The target was a SnoaL-like domain-containing protein from Alphaproteobacteria, possibly a single domain of a longer chain. Its site combined a helical stretch with neighboring strands and loops. Structures and outcomes here were computed rather than measured, so every effect on binding should be read as a prediction.

Target sequence: MACRGSRRGCSPPLAGQTTMPIELPTPIAAYVAANARLDVDGMLASFSADAVLRDNGTAFRGHAEIRRLLEEEVVAASAIFTPDSVRHEDGQVVVEGPAHGDFKGSPIRFTYRFTLGNDAIKAVEITA

Starting nanobody sequence: QVQLQESGGGLVQPGGSLTLSCAASGYTISNKGMGWFRQAPGKENEGVAAILGIFGIITYADSVKGRFTISRDNAKDTVYLRMNSLKPEDTAIYYCASGGYIRLKPSEDYYWGQGTQVTVSS

The two are predicted to dock like this:
Amino acid sequence: MACRGSRRGCSPPLAGQTTMPIELPTPIAAYVAANARLDVDGMLASFSADAVLRDNGTAFRGHAEIRRLLEEEVVAASAIFTPDSVRHEDGQVVVEGPAHGDFKGSPIRFTYRFTLGNDAIKAVEITA
Amino acid sequence: QVQLQESGGGLVQPGGSLTLSCAASGYTISNKGMGWFRQAPGKENEGVAAILGIFGIITYADSVKGRFTISRDNAKDTVYLRMNSLKPEDTAIYYCASGGYIRLKPSEDYYWGQGTQVTVSS
Repeated sequence: MACRGSRRGCSPPLAGQTTMPIELPTPIAAYVAANARLDVDGMLASFSADAVLRDNGTAFRGHAEIRRLLEEEVVAASAIFTPDSVRHEDGQVVVEGPAHGDFKGSPIRFTYRFTLGNDAIKAVEITA
Repeated sequence: QVQLQESGGGLVQPGGSLTLSCAASGYTISNKGMGWFRQAPGKENEGVAAILGIFGIITYADSVKGRFTISRDNAKDTVYLRMNSLKPEDTAIYYCASGGYIRLKPSEDYYWGQGTQVTVSS
């Protein structure tokens, strides 16, 4: 018996369920995977050439500035972001979760607001 | 309104020690970058020590490594600069600064204190 036209047995994902897999757009999933390895080149590869990263209000424009931030903060603290929720809001992909690492007060919960274009991260706003 | 108030400056002999304090008001420093900068007579403003941001990563100018220590007390919203083995070349006005992310390069986008004078002289 095949499930056709949503007759039965097909339920939408439940909002807020932590047991459901998190599905991330390809460039975000690639960023998260590279971050888990502390792979700066991998994390940068997900960003467009003119991408803007805003970290707690401070803007970093383009790969050179973003690399500097990733090296000075993310790698230096061994900070690994583990998404536990995702939602789409006003044309942005909003991803939340803890970051664990070698820093006082670990873990800290972060909110990443991604703006995507041409299968790349064009902008991200990171807040805690 | 954000205010940063430095204190603890003064006159000290070479080889002496001094601890500067920077008290923040209207501002919670626990998730902020905090830094100390100095300007000697005839010199440009330069970064001395910083806590870069929320992860608490610390960096120092090469000229003060091993002699100066930056720290903060989040309960008091206060950052400190403990200065040991002071030299005449450390004579400067010392400024506290804050922002979401602080590097040792001065920026007009930071919040700035008024400065406190440190003079190292015989």

Both chains are numbered sequentially, with no antibody numbering scheme. At the outset, the binder's CDR1 reached target Asn56. In CDR2, binder Phe55 lay against target Glu73, Ala77, Ala79, Phe103 and Phe110, while CDR3 covered target Thr58, Phe60, Arg68, Leu69, Glu72 and Glu73.

The first step changed binder Gly100 to His and Tyr101 to Trp in CDR3. The glycine had grazed target Asn56 and Thr58, while the tyrosine lay against Thr58, Phe60, Leu69 and Glu73 and hydrogen-bonded to Glu72. The pair was predicted to impair binding severely. No reliable pose emerged, and either larger side chain might have crowded the site.

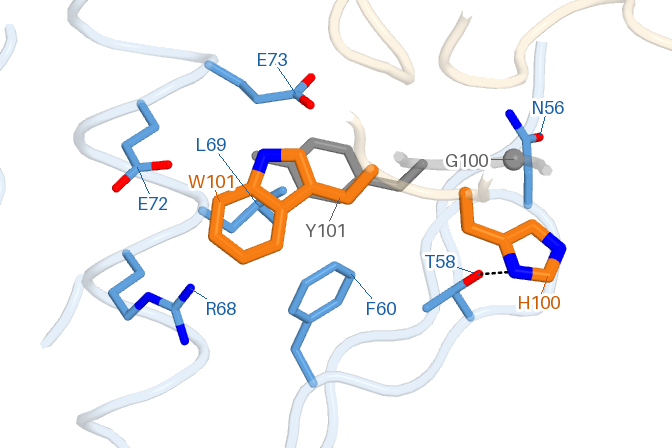
Binder Gly100 to His and Tyr101 to Trp near target Thr58, Phe60 and Glu72, with old side chains gray, new ones orange and target residues blue. In every panel, a dashed line is a polar contact in that particular model; the text follows the consensus of the predictions, so the two can differ.

Next came binder Asn31 to Gly in CDR1, where a backbone hydrogen bond reached target Asn56. This was a far poorer predicted binder. The bond survived, so the contacts did not explain the loss.

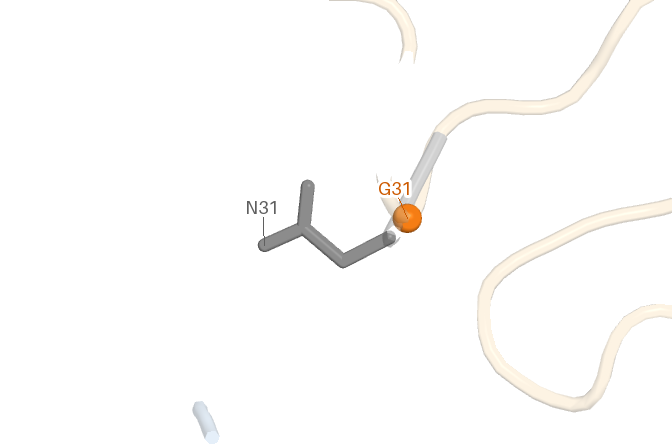
Binder Asn31 to Gly, with no target residue close enough to draw.

Binder Gly100 to Pro and Tyr101 to Val revisited the CDR3 pair beside target Thr58. Predicted binding fell sharply, and the nanobody could not be placed with confidence. Proline restricts the backbone and valine lacks tyrosine's ring and hydroxyl, so either could have been responsible.

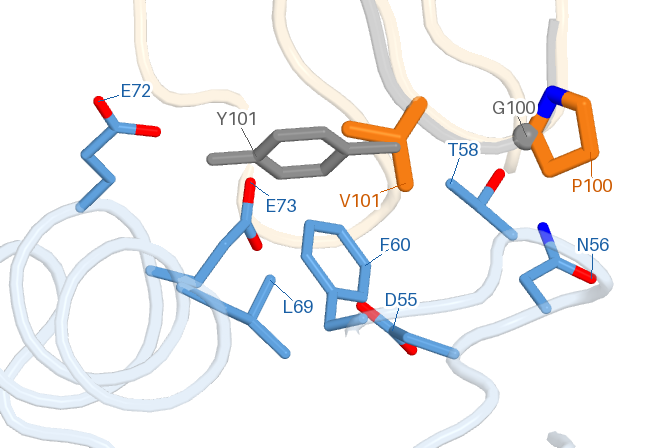
Binder Gly100 to Pro and Tyr101 to Val, overlaid on the earlier pose near target Thr58, Phe60 and Glu72.

Binder Ile57 to Ala, at a CDR2 position resting on target Ala76 and Ala77, was combined with Gly100 to Asn, near target Asn56. Predicted binding was essentially unchanged, and neither was kept. Ala57 met target Glu73, and Asn100 hydrogen-bonded to the backbone of Asn56. Binder Phe55 lost target Ala77 and Phe103 but gained a backbone hydrogen bond to Glu73, so gains may have offset losses.

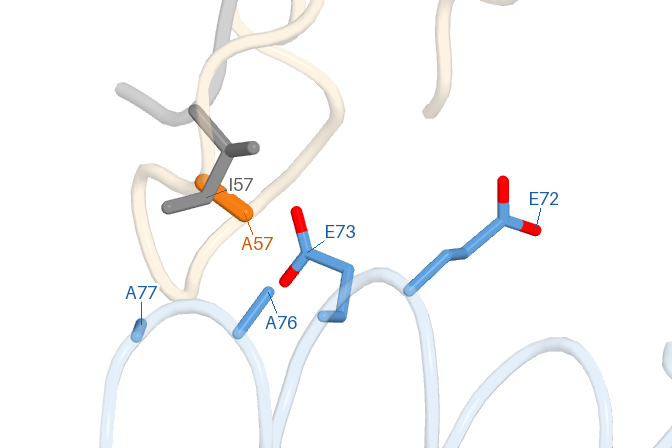
Binder Ile57 to Ala beside target Glu73, Ala76 and Ala77.

Binder Ile57 to Tyr put an aromatic ring at the same contact with target Ala76 and Ala77. The result was a much poorer predicted binder. Tyrosine retained both alanines and added hydrogen bonds to the backbones of target Ala76 and Asp102, leaving no clear explanation in the contacts.

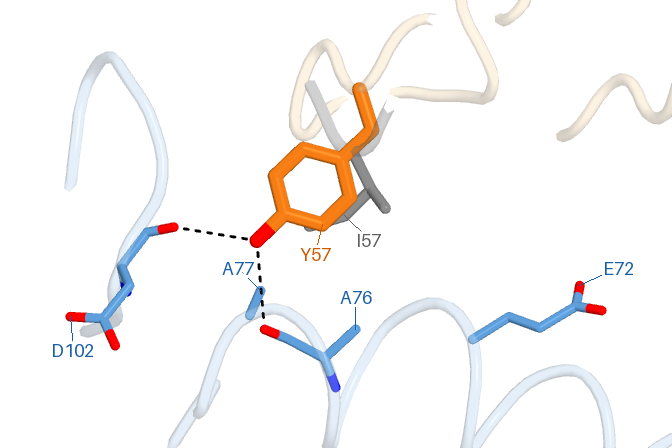
Binder Ile57 to Tyr near target Ala76, Ala77 and Asp102.

The following step paired binder Asn31 to Ile with Gly100 to Gln, both at positions adjoining target Asn56. Together they were predicted to impair binding greatly. Without a dependable pose, the loss of a polar side chain could not be separated from the added bulk in CDR3.

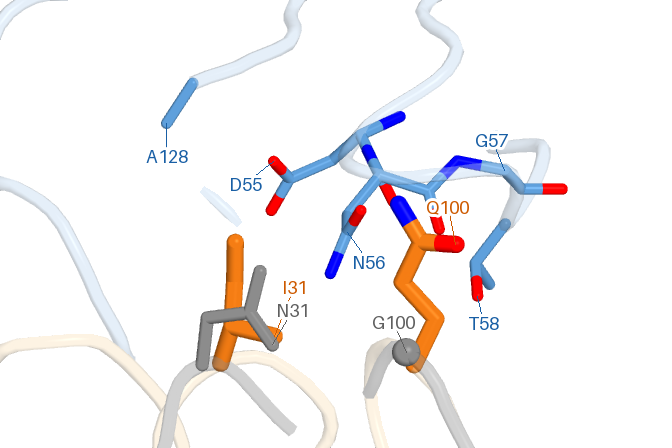
Binder Asn31 to Ile and Gly100 to Gln, overlaid on the earlier pose near target Asp55, Asn56 and Thr58.

Binder Gly53 to Asp altered a CDR2 residue that only brushed target Glu73. The variant was a far poorer predicted binder, with an uncertain placement. A carboxylate near target Glu73 and Asp55 might have been repelled, or the loop might have needed glycine's flexibility.

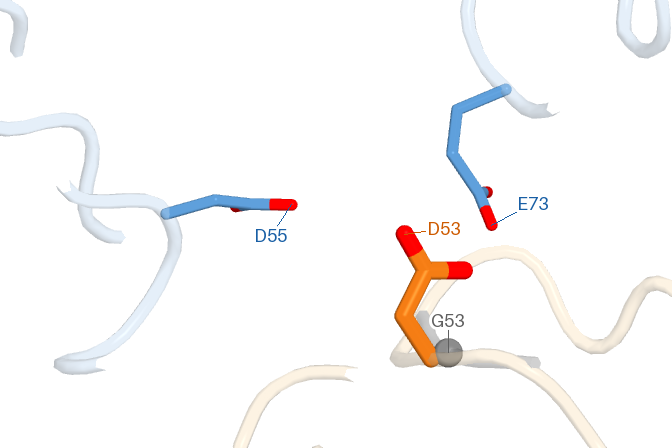
Binder Gly53 to Asp near target Asp55 and Glu73.

Binder Tyr101 to Gln came with Arg103 to Gly. The tyrosine had spanned target Thr58 to Glu73, and the arginine had lain against target Arg68 despite their like charges. A large impairment was predicted, and no convincing complex formed. Removing so much CDR3 contact surface probably outweighed any relief of repulsion.

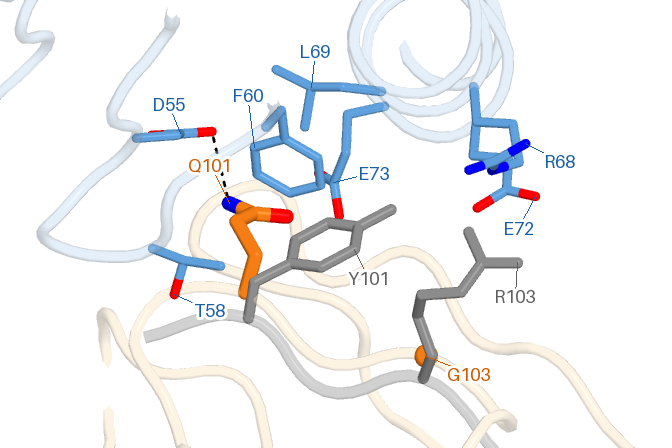
Binder Tyr101 to Gln and Arg103 to Gly near target Phe60, Arg68 and Glu72.

Binder Ile57 to His and Gly100 to Val changed the residues facing target Ala76 and Ala77 and target Asn56 and Thr58, respectively. This too was a much poorer predicted binder. Its pose was unresolved, and either the polar ring or the branched side chain could have fitted badly.

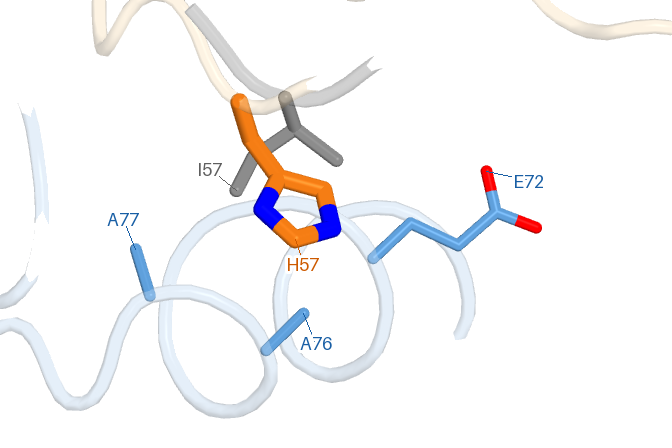
Binder Ile57 to His near target Glu72, Ala76 and Ala77.

Binder Ile57 to Ala was then tried alone, shortening the side chain that met target Ala76 and Ala77. It was predicted to impair binding substantially. Ala57 moved onto target Glu73, while binder Ile54 lost target Ile108 and binder Phe55 lost Ala77. Isoleucine may therefore have helped seat CDR2. The comparison also suggested that Asn100 had compensated in the earlier pair, perhaps through its hydrogen bond.

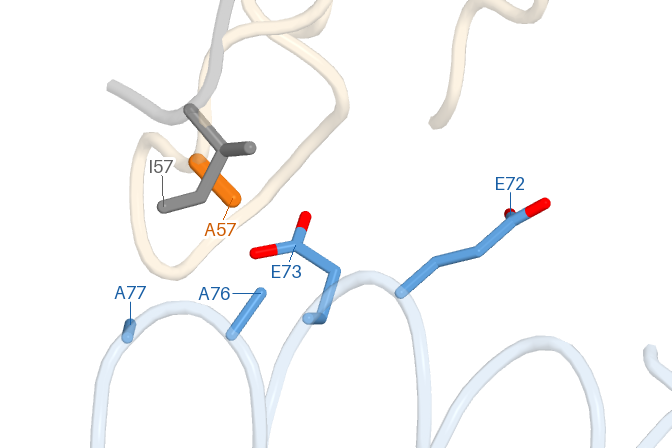
Binder Ile57 to Ala near target Glu72, Glu73, Ala76 and Ala77.

Binder Arg103 to Tyr removed the positive charge next to target Arg68. The replacement made a poorer predicted binder. The ring contacted target Phe60, Arg68 and Glu72, but binder Tyr101 lost its hydrogen bond to Glu72. Arginine may have suited that nearby acid well enough to offset the repulsion.

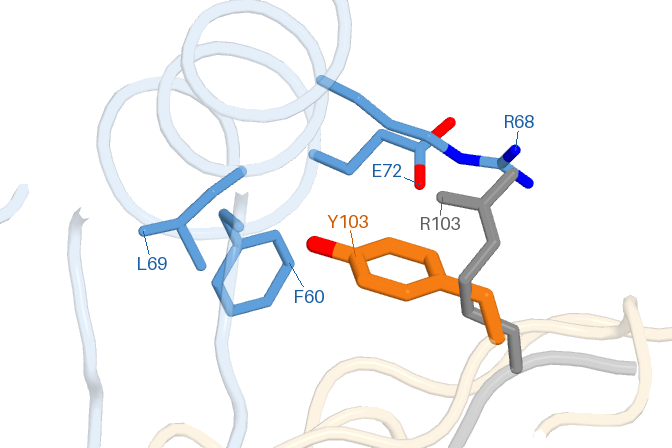
Binder Arg103 to Tyr beside target Phe60, Arg68 and Glu72.

In CDR2, binder Leu52 to Phe enlarged a residue in slight contact with target Glu72 and Glu73. Predicted binding was heavily impaired, with no trustworthy pose. A rigid, nonpolar ring was plausibly a poor partner for these carboxylates.

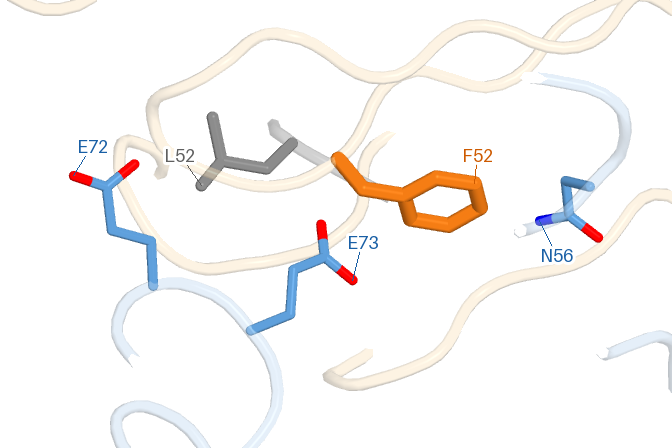
Binder Leu52 to Phe near target Asn56, Glu72 and Glu73.

Binder Ile54 to Tyr, at the contact with target Ile108 and Phe110, accompanied Arg103 to Pro, beside target Arg68. The combination was predicted to impair binding. Tyr54 lay against target Asn56, Phe110 and Ala128, and binder Phe55 picked up Ile108. Pro103 only skimmed target Glu72, so reduced CDR3 contact was a possible cause.

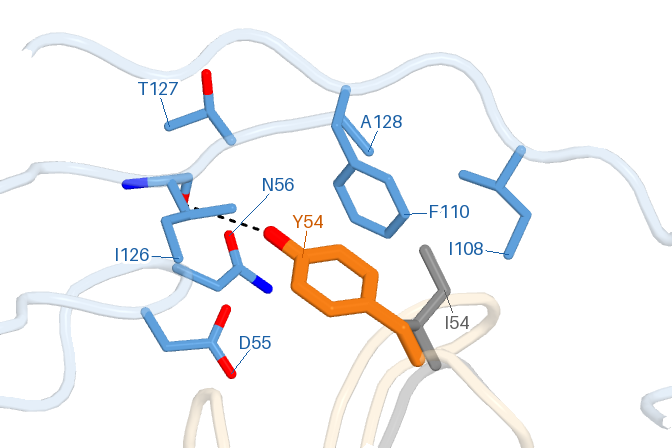
Binder Ile54 to Tyr near target Asn56, Ile108, Phe110 and Ala128.

Binder Ile54 to Tyr was next made by itself, again beside target Ile108 and Phe110. Predicted binding held about level, and the replacement was dropped. Tyrosine kept Phe110, reached target Asp55 and Thr127, and hydrogen-bonded to Asn56 and the backbone of Ala128. These extra contacts brought no net benefit, and the result pointed to Pro103 as the likely liability in the previous step.

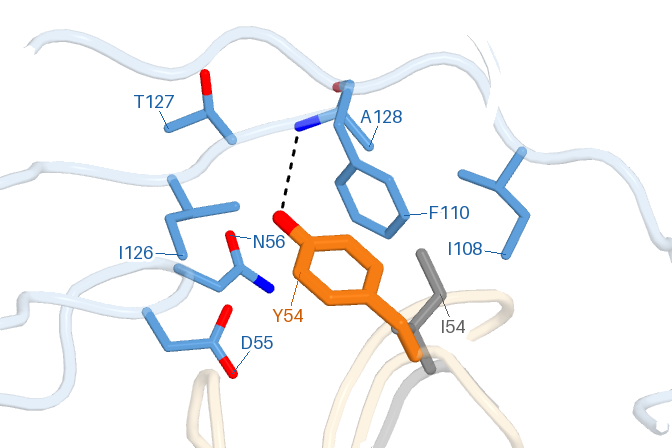
Binder Ile54 to Tyr with target Asp55, Asn56, Phe110, Thr127 and Ala128.

Binder Leu52 to Arg, at the fringe of target Glu72 and Glu73, was paired with Ile102 to Val, at a CDR3 position lacking steady target contact. They were predicted to improve binding, and both entered the best design so far. Arg52 formed a salt bridge with Glu73 and a hydrogen bond to the backbone of Glu72. Binder Tyr101 gained a hydrogen bond to Glu73, while Ile57 lost target Ala77. Charge pairing was a plausible reason, although Val102, still out of contact, was never tested separately.

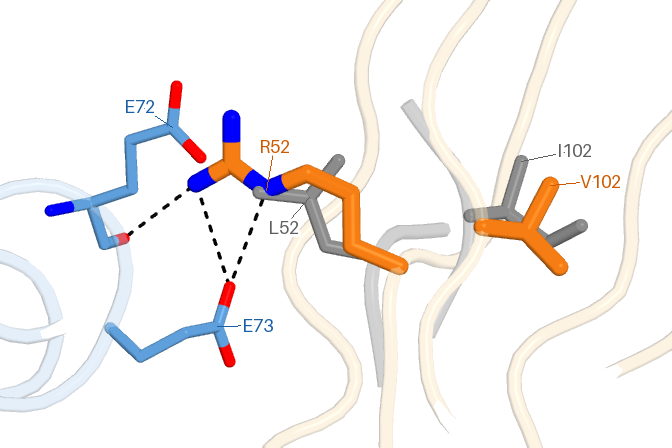
Binder Leu52 to Arg and Ile102 to Val, with target Glu72 and Glu73.

On that background, binder Gly100 to Ala added a methyl group where glycine had grazed target Asp55, Asn56 and Thr58. It was a far poorer predicted binder than the best design so far. Alanine kept those light contacts, but the pose shifted. Binder Tyr101 lost its packing and backbone hydrogen bond with Thr58, along with its hydrogen bond to Glu73. A side chain here may have displaced CDR3 without offering a compensating bond such as asparagine's.

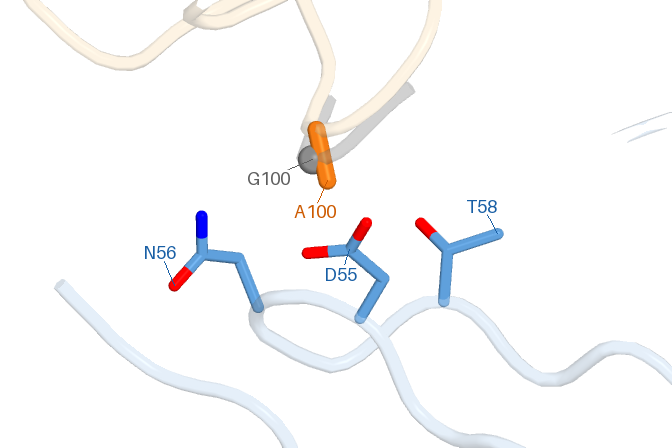
Binder Gly100 to Ala near target Asp55, Asn56 and Thr58.

Binder Ile54 to Val trimmed the side chain touching target Ile108 and Phe110. This gave a better predicted binder and was carried forward. Valine touched the same residues, so the contacts offered no explanation for the gain.

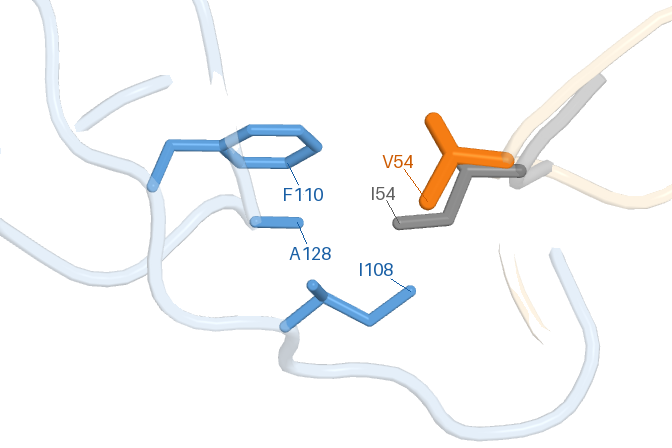
Binder Ile54 to Val near target Ile108, Phe110 and Ala128.

Binder Ser30 to Glu introduced a negative charge at a CDR1 position with no lasting target contact. The replacement was predicted to improve binding and was retained. Glutamate made no steady contact either, so any effect was presumably indirect.

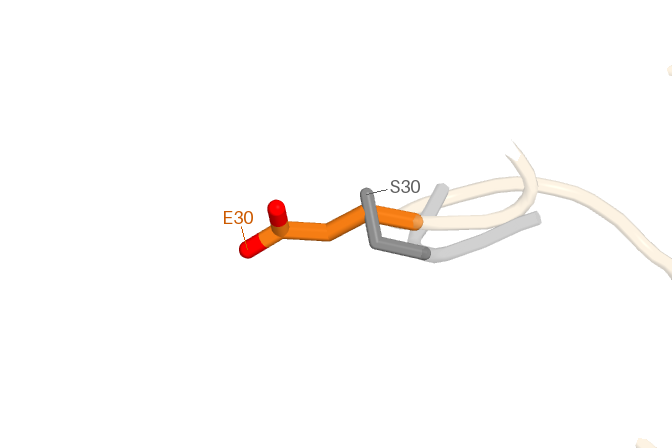
Binder Ser30 to Glu, with no target residue near enough to show.

The best design overall carried Ser30 to Glu, Leu52 to Arg, Ile54 to Val and Ile102 to Val. It was a far better predicted binder than the start, with a confidently modeled interface.

Final nanobody sequence: QVQLQESGGGLVQPGGSLTLSCAASGYTIENKGMGWFRQAPGKENEGVAAIRGVFGIITYADSVKGRFTISRDNAKDTVYLRMNSLKPEDTAIYYCASGGYVRLKPSEDYYWGQGTQVTVSS

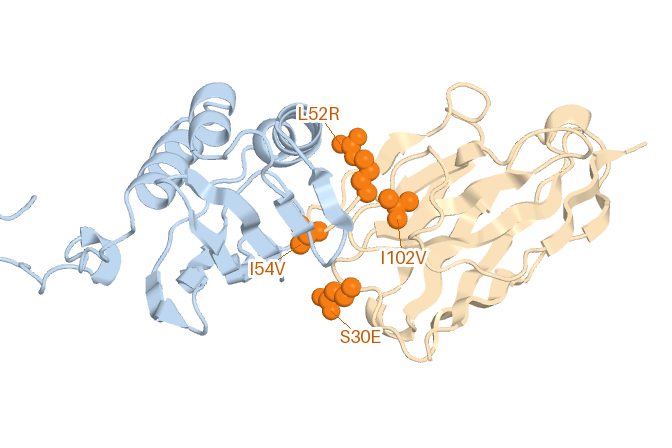
The whole final complex, with the target pale blue, the binder pale orange and side chains differing from the start as orange spheres.

The predictions favored positive and hydrogen-bonding partners for target Glu72 and Glu73. In the final model, binder Arg52 formed a salt bridge with Glu73, and Arg103 formed one with Glu72 despite neighboring target Arg68. Binder Tyr101 hydrogen-bonded to both acids while covering Thr58, Phe60 and Leu69, although it was never replaced alone. The backbones of binder Gly100 and Tyr101 bonded to target Thr58, and that of Asn31 to target Asn56.

Nonpolar CDR2 side chains completed the interface. Binder Phe55, never varied, covered target Ala77, Ala79, Phe103 and Phe110. The predictions preferred a compact valine at binder position 54, against Phe110, and isoleucine at 57, which ended against Glu73. They also favored the remote Glu30, for reasons that remained unclear.

The modeled results argued against glycine at binder position 31, phenylalanine at 52, aspartate at 53, alanine alone or tyrosine at 57, and tyrosine or probably proline at 103. Glycine was the safest choice at 100, where only asparagine, paired with Ala57, was tolerated. Extra contacts alone were no assurance of better predicted binding.